# Mutating an antibody Fv against a DUF4160 domain-containing protein from Anaerovibrio

Target sequence, possibly one domain of the protein: MPTVIKLGAYTIFIWTNDHEPVHVHVCKGSPHENATKIMVPADGSPYVEHNKDKIPNKDMKTILRWIAQNKGRIYLMWYRIHQD

Starting Fv: VH: EVKLHQSGAELVNPGASVKISCKAPGYISTIYVMEWVKQRPGHGLEWIGEILVQYGITNYNEKFKDKATFTADTSSNTAYMQLSSLTSDDSAVYYCAKNINGYWGQGTTVTVSS VL: DIELTQSPSSMYASLGERVTITCKASQDVYGLLNWFQQKPGKSPKTLIYHATNLKDGVPSRFSGSGSGQDYSLIISSLEFEDMGIYYCLQQQIEQFTFGGGTKLELK

Backbone model:
């Protein structure tokens, strides 16, 4: 099961069987395979890899800002999950 | 088998500070989270917080936010926890652990004189 | 914070007996629950991580089960070396918490 952060109507999550580069997925409701994918580089702003869940531009802007402000939390979550 | 090595026991006066080290053996650097845990008799285990060693990113238990400070030196594979403004309640065994589910250090006993 | 209530707080058991220790969370922890063993004078040692995964080198007589708020550690056939204190830990929220511990003693 992925690690989950709720942000309003959205769920931000990390799959346990994923790999670098560090990224998160975003959807409404429960985690699923076609959730929007956002890359979270250590040196730079988060950016959308794909938006298969068709998150509206207004909401996407809010989500990207939150991710940028919470990179530390996301990196802790990532490396906690993807280690023994 | 990897073991973490912690610095030795400390006997300190109230109001002082102590810095506990936790060294992983030197080999290929791996990005990991170091966890810190407190154990007092009758209080079981308490999670103090964690540091993502490569990036220096920390997350503290709110109870310990004004007590503990984490740092790390990636070149020596050593993590540190500083405990400040020591009181008798800080007398405990302190452990480090790699990713909590990995290997644990042997523990460092801190005794604050009353 | 998520509170973890372990049951029992202490118990006696005989060699070869099946032992079950439980950990109840105050809210759903989504399987992010770990089990540790601590023997006197020693560091804690991970037995089970993420509810059901046996740590490498841990004897197969140990297993974990559960979901949601309710989790169990099971020792299928107790051995003398299994005496000690057992702790659960949740990692669902950033404020990780341990259970109060279960002391397991030989009958």
């Amino acid at each position: 099961m992925p690690t989950v952060i709720k942000l309003g109507a959205y769920t931000i999550f990390i799959w346990t069987n994923d790999h670098e580069p560090v990224h998160v997925h975003v959807c409404k409701g429960s985690p699923h395979e076609n959730a929007t994918k956002i890359m979270v580089p250590a040196d730079g702003s988060p950016y959308v890899e794909h938006n298969k869940d068709k998150i509206p531009n207004k909401d996407m802007k809010t989500i990207l800002r939150w991710i940028a402000q919470n990179k530390g939390r996301i990196y802790l979550m990532w490396y906690r999950i993807h280690q023994d | 088998e990897v073991k973490l090595h912690q610095s030795g026991a400390e006997l300190v006066n109230p109001g002082a500070s102590v810095k506990i080290s936790c060294k992983a053996p030197g080999y290929i650097s791996t990005i990991y989270v170091m966890e810190w845990v407190k154990q007092r008799p009758g209080h079981g285990l308490e999670w103090i917080g964690e540091i993502l060693v490569q990036y220096g990113i920390t997350n503290y238990n709110e109870k310990f936010k004004d007590k503990a400070t984490f740092t790390a030196d990636t070149s020596s594979n050593t993590a540190y926890m500083q405990l400040s403004s020591l009181t008798s309640d800080d007398s405990a065994v302190y452990y480090c652990a790699k990713n909590i589910n990995g290997y644990w250090g042997q523990g460092t006993t801190v005794t604050v004189s009353s | 914070d998520i509170e973890l209530t372990q049951s029992p707080s202490s118990m006696y058991a005989s060699l070869g007996e099946r032992v079950t220790i439980t950990c109840k969370a105050s809210q759903d922890v989504y399987g992010l629950l770990n089990w540790f063993q601590q023997k006197p004078g020693k560091s804690p040692k991970t037995l089970i991580y993420h509810a059901t995964n046996l740590k490498d080198g841990v004897p197969s007589r140990f297993s974990g089960s559960g979901s949601g708020q309710d989790y169990s550690l099971i020792i299928s056939s107790l051995e003398f070396e299994d005496m000690g204190i057992y702790y659960c830990l949740q990692q669902q929220i950033e404020q990780f918490t341990f259970g109060g511990g279960t002391k397991l003693e030989l009958k």

The site centered on a target helix carrying G72, R73, Y75, L76, Y79 and R80. The heavy chain (HC) covered its hydrophobic face with HC I31, V33, L52, Y55 and I57, while HC E50 formed a salt bridge with target R80. From the light chain (LC), LC E94 paired with target R73 and LC F96 lay against target R80.

Numbering is sequential along each chain. All structures and binding outcomes here were computed, and none was measured.

## Step 1: LC Q92->T

The predicted verdict on LC Q92->T was an improved binder, and it became the baseline. The CDR-L3 glutamine had only grazed target V4, and threonine held no steady contact at this stage. LC H50 gained packing against target I81, so the benefit may have been indirect.

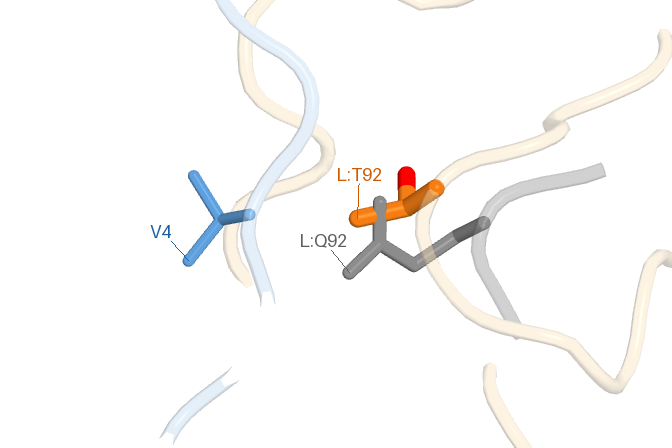
LC Q92->T near target V4, with the old side chain gray, the new one orange and target residues blue. In every panel, a dashed line is a polar contact in that particular model; a bond that most other predictions lack is treated as absent in the text.

## Step 2: HC L52->V and LC G31->Y

HC L52->V with LC G31->Y behaved in the model as a severely compromised binder and was dropped. HC L52, in CDR-H2, had rested against target Y75, L76 and Y79, whereas LC G31, in CDR-L1, just brushed target M1. The variant could not be placed reliably. Valine may have been too short for the helix patch, or tyrosine too bulky for a glycine site.

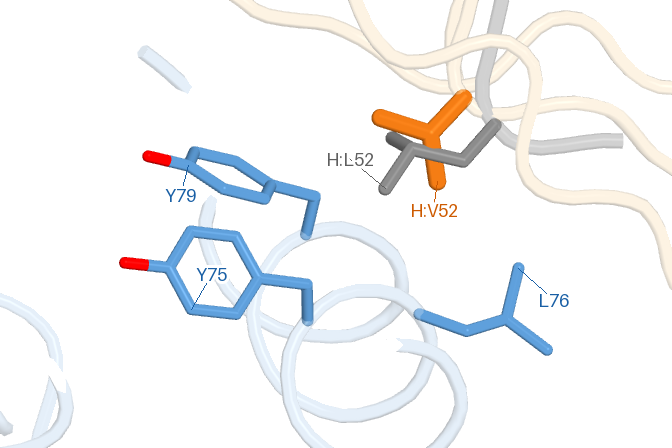
HC L52->V with target Y75, L76 and Y79.

## Step 3: HC I100->T and HC N101->F

The model suggested that HC I100->T with HC N101->F hindered recognition, so the baseline stayed. In CDR-H3, threonine traded isoleucine's packing against target Q83 for a hydrogen bond to the target R80 backbone. Phenylalanine lost asparagine's faint contact with target Q83 and D84, and LC H50 left target I81. The new hydrogen bond apparently did not cover these losses.

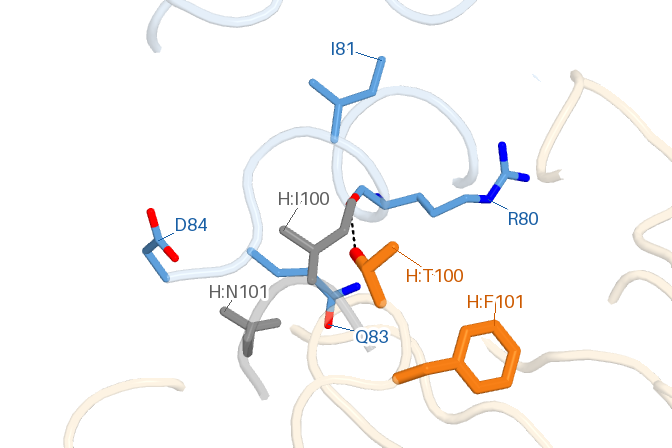
HC I100->T and HC N101->F with target R80, I81, Q83 and D84.

## Step 4: HC Y32->L

HC Y32->L was predicted to hinder binding and was not kept. Neither residue at this CDR-H1 position touched the target steadily, although the contact between LC H50 and target I81 disappeared. The ring may have supported the loop, but the contacts did not establish a cause.

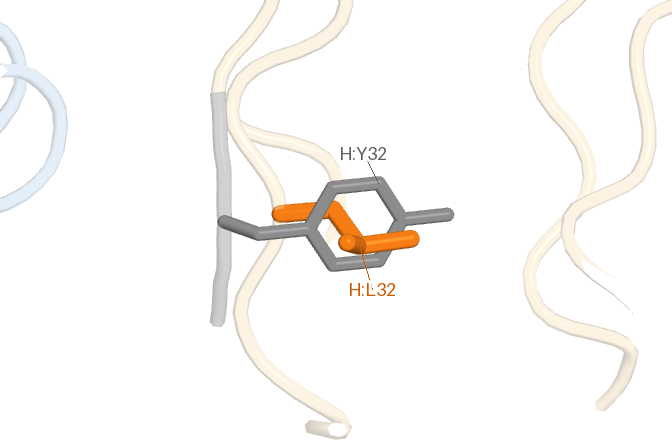
HC Y32->L, with no target residue close enough to draw.

## Step 5: LC Y49->N

LC Y49->N was computed as unfavorable against this target, leaving the baseline unchanged. The framework tyrosine had skimmed target Q83. The smaller asparagine made no lasting contact, and neighboring LC H50 lost target I81, so the ring perhaps helped position that edge of the interface.

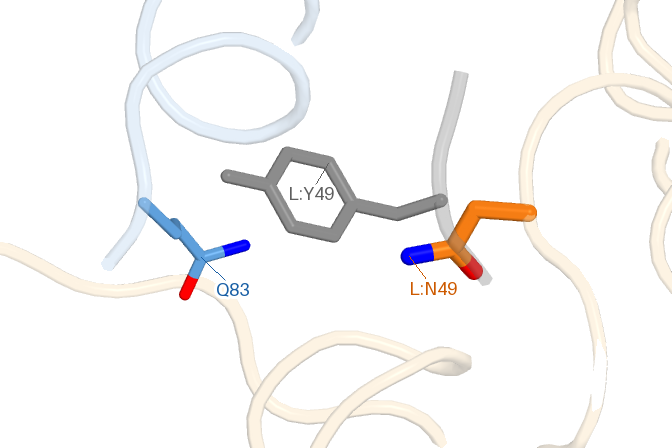
LC Y49->N near target Q83.

## Step 6: LC Y49->N and LC Q91->A

For LC Y49->N with LC Q91->A, the modelled verdict was an impaired binder, and both were discarded. Asparagine again lost the light touch on target Q83. In CDR-L3, glutamine had packed against target R80, which alanine hardly reached. Because LC Y49->N was unfavorable alone, alanine's own effect remained unclear.

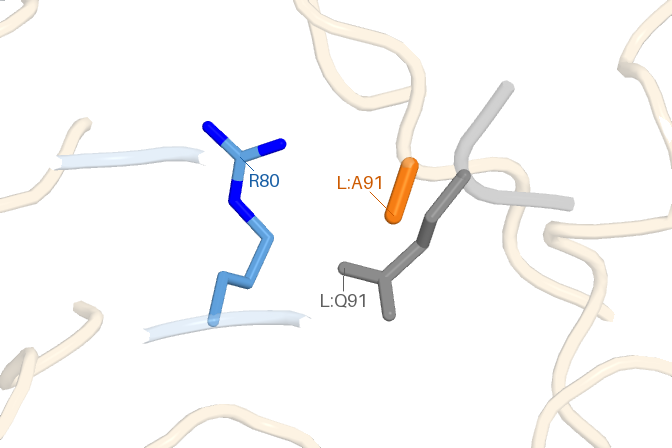
LC Q91->A beside target R80.

## Step 7: HC T58->P

HC T58->P behaved as a compromised binder in the prediction and was set aside. Both residues at this CDR-H2 position only brushed target L76. HC N59 gained packing against that leucine, and HC N99 gained a hydrogen bond to the target Q83 backbone. Those gains did not explain the result; proline may have strained the local backbone.

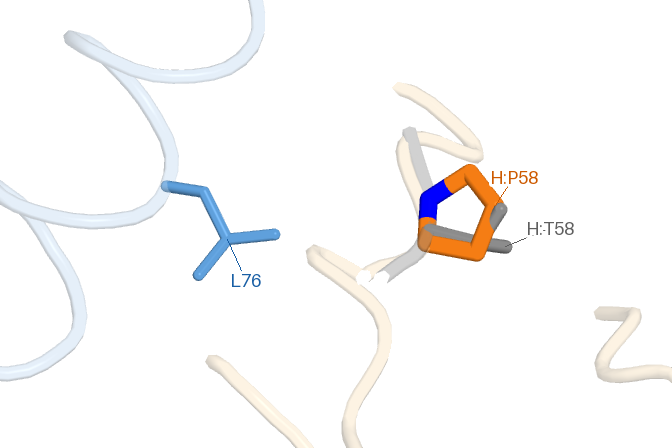
HC T58->P near target L76.

## Step 8: HC L52->V and HC I100->F

Modelling suggested that HC L52->V with HC I100->F greatly hindered recognition, and neither was kept. Leucine had covered target Y75, L76 and Y79, and isoleucine had met target Q83. No trustworthy pose emerged. Both variants containing HC L52->V had now fared badly, which cast suspicion on valine, although it was never tested alone.

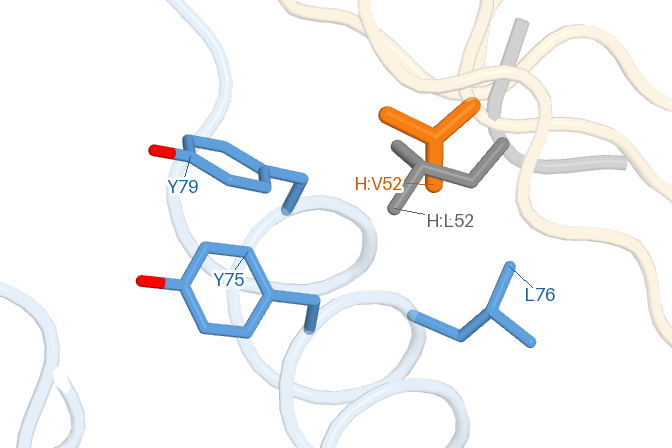
HC L52->V beside target Y75, L76 and Y79.

## Step 9: HC V33->T and HC T58->Y

HC V33->T with HC T58->Y was expected to hinder binding severely, so the baseline held. The CDR-H1 valine had contacted target L76, Y79 and R80, and threonine retained only the arginine. HC Y58 remained marginal to target L76, while LC Y30 picked up target P2. Putting a hydroxyl in place of a methyl at the hydrophobic patch was a plausible cause, though the tyrosine could have contributed.

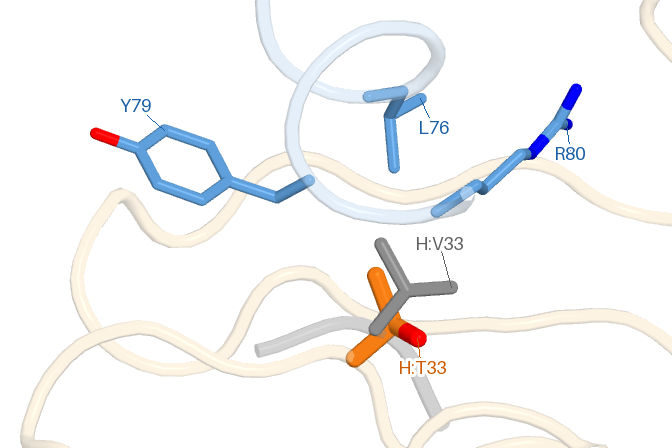
HC V33->T with target L76, Y79 and R80.

## Step 10: HC I31->Y and LC I93->Y

HC I31->Y with LC I93->Y was predicted to be favorable, and both entered the baseline. HC Y31 kept isoleucine's packing against target Y79. In CDR-L3, LC Y93 turned a glancing contact with target V4 into packing, and its backbone hydrogen-bonded to target R80. LC Y30 gained target P2 and P31, and LC L32 gained target P2.

Broader coverage of the target's N-terminal strand probably helped, but neither mutation was isolated. LC H50 lost target I81 here too, so that contact appeared dispensable.

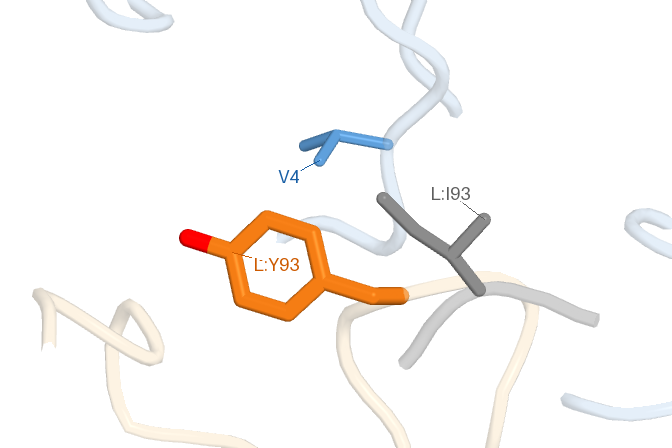
LC I93->Y beside target V4.

## Step 11: HC I57->V and HC G102->I

The computed verdict on HC I57->V with HC G102->I was an improved binder, and both were carried forward. Valine preserved the CDR-H2 packing against target G72 and L76. In CDR-H3, isoleucine reached target Q83, where glycine had made no steady contact. HC N99 gained hydrogen bonds to the backbone of target Y79 and R80, while LC L32 lost target T16. The pair may have seated CDR-H3 better at the end of the helix.

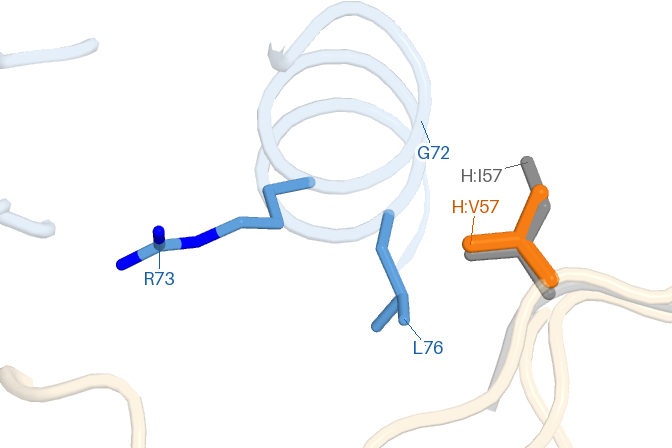
HC I57->V with target G72, R73 and L76.

## Step 12: HC N101->S

HC N101->S behaved in the model much like the baseline and was not adopted. Neither small polar side chain engaged the target steadily. The HC N99 hydrogen bonds and the packing of HC I102 against target Q83 vanished at no clear cost, a reason not to credit those contacts alone for the previous gain.

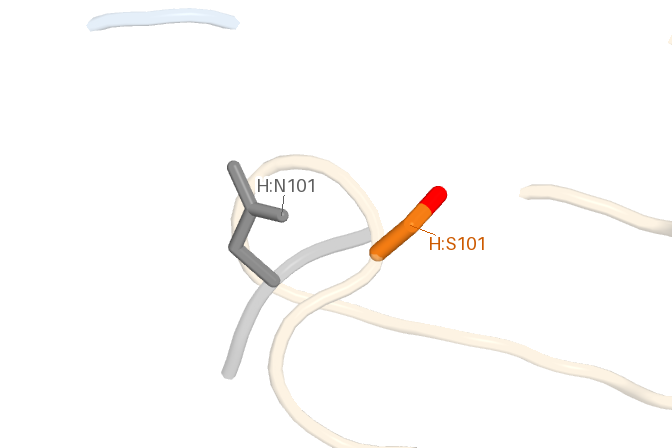
HC N101->S, with no target residue near enough to show.

## Step 13: LC Q91->E

The model suggested that LC Q91->E left recognition about the same, and glutamine stayed. These similarly shaped residues both made only slight contact with target T3, R80 and I81. The added negative charge formed no salt bridge with the nearby arginine.

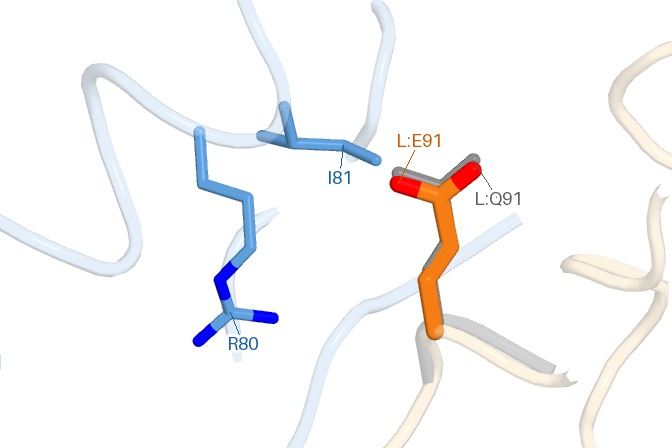
LC Q91->E near target R80 and I81.

## Step 14: HC Y31->E and HC V33->W

HC Y31->E with HC V33->W was predicted to hinder binding greatly and was rejected. Tyrosine had lain against target Y79, and valine against target L76, Y79 and R80. The variant had no dependable pose. Tryptophan may have overfilled the valine's space, and glutamate may have been a poor partner for the target's aromatic ring.

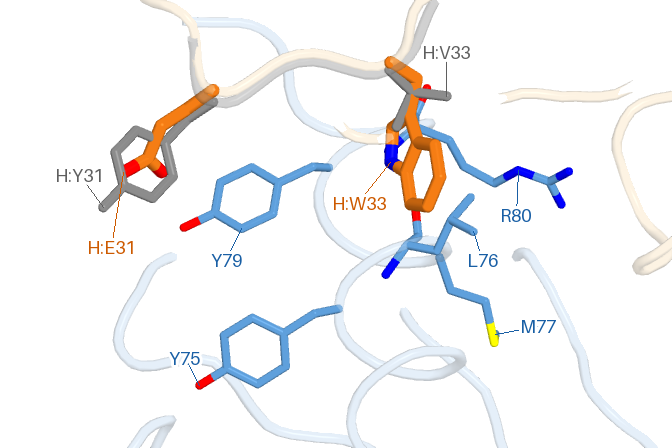
HC V33->W and HC Y31->E laid onto the earlier design's pose, with target Y75, L76, M77, Y79 and R80.

## Step 15: LC G31->K and LC T92->Q

LC G31->K with LC T92->Q was modelled as unfavorable, and the baseline stood. Lysine lost glycine's faint contact with target M1. By now, the LC T92 backbone hydrogen-bonded to target T3 and to the backbone of target V4. Glutamine instead packed against target T3 and bonded to its backbone.

HC Y55 gained target A42 and Y75, and LC Y30 exchanged target V4 for M1. HC L52 lost target L76, and HC N99 lost its bond to target R80. Changes across both chains suggested a shifted pose, which either mutation could have caused.

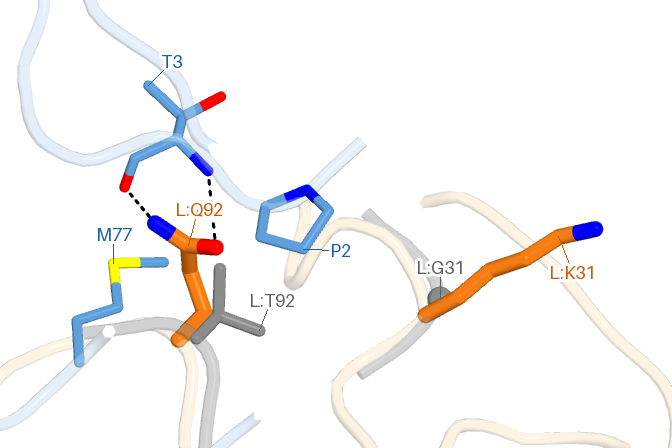
LC T92->Q and LC G31->K with target P2, T3 and M77, the old binder laid onto the new pose.

## Step 16: HC V57->L

For HC V57->L, the predicted verdict was an equivalent binder, so valine remained. Leucine kept the contact with target G72 but gave up target L76. This position seemed tolerant of different aliphatic shapes.

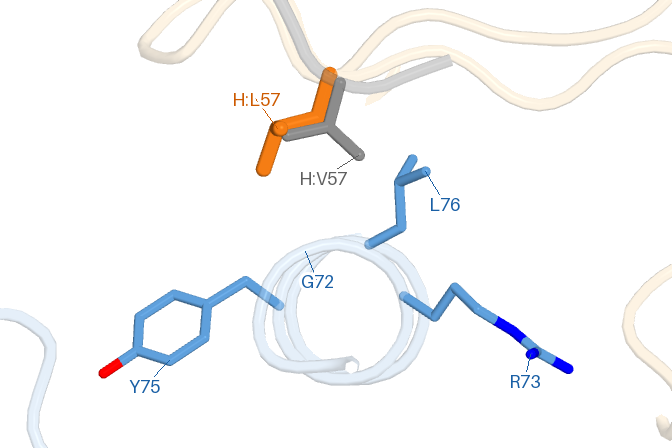
HC V57->L with target G72, R73, Y75 and L76.

## Step 17: HC L52->P and HC Y55->P

HC L52->P with HC Y55->P behaved as a compromised binder in the model and was dropped. HC P52 retained target L76 but lost Y75 and Y79, and HC P55 lost tyrosine's light contact with target A42 and Y75. HC V57 also left target L76, while LC L32 regained target T16. The prolines probably reduced coverage of the helix and may have reshaped CDR-H2.

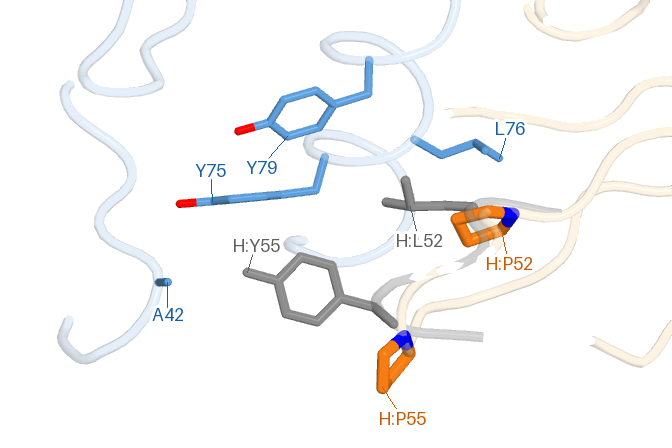
HC L52->P and HC Y55->P with target A42, Y75, L76 and Y79.

## The resulting design

The best design was the baseline from step 11, carrying HC I31->Y, HC I57->V, HC G102->I, LC Q92->T and LC I93->Y. It was predicted to be a far better binder than the starting Fv, with a confidently modelled interface.

Final Fv: VH: EVKLHQSGAELVNPGASVKISCKAPGYISTYYVMEWVKQRPGHGLEWIGEILVQYGVTNYNEKFKDKATFTADTSSNTAYMQLSSLTSDDSAVYYCAKNINIYWGQGTTVTVSS VL: DIELTQSPSSMYASLGERVTITCKASQDVYGLLNWFQQKPGKSPKTLIYHATNLKDGVPSRFSGSGSGQDYSLIISSLEFEDMGIYYCLQQTYEQFTFGGGTKLELK

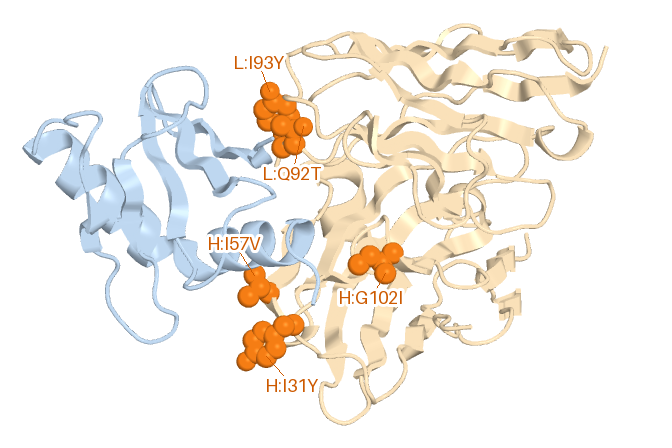
The whole final complex, with the target pale blue, the binder pale orange and side chains that differ from the start as orange spheres.

## What this target wants from a binder

The predictions favored hydrophobic coverage of target G72, Y75, L76 and Y79, using tyrosine at HC 31, compact valine at HC 33, leucine at HC 52 and an aliphatic residue at HC 57. Complementary charges surrounded that patch: HC E50 paired with target R80, LC E94 with target R73, and HC K98 with target D84. LC F96 also lay against target R80. Those four binder positions were never mutated, so their roles were inferred from the structure.

The favored design also engaged the target's N-terminal strand, through packing from LC Y30, L32 and Y93 and backbone hydrogen bonds from LC T92. Near the target's other end, HC N99 and I102 met target Q83.

The predictions most strongly disfavored variants with valine at HC 52, or threonine or tryptophan at HC 33, although each came with a second mutation. They also argued against the prolines tried in CDR-H2, and against HC Y32->L and LC Y49->N, even though those tyrosines made little or no contact with the target.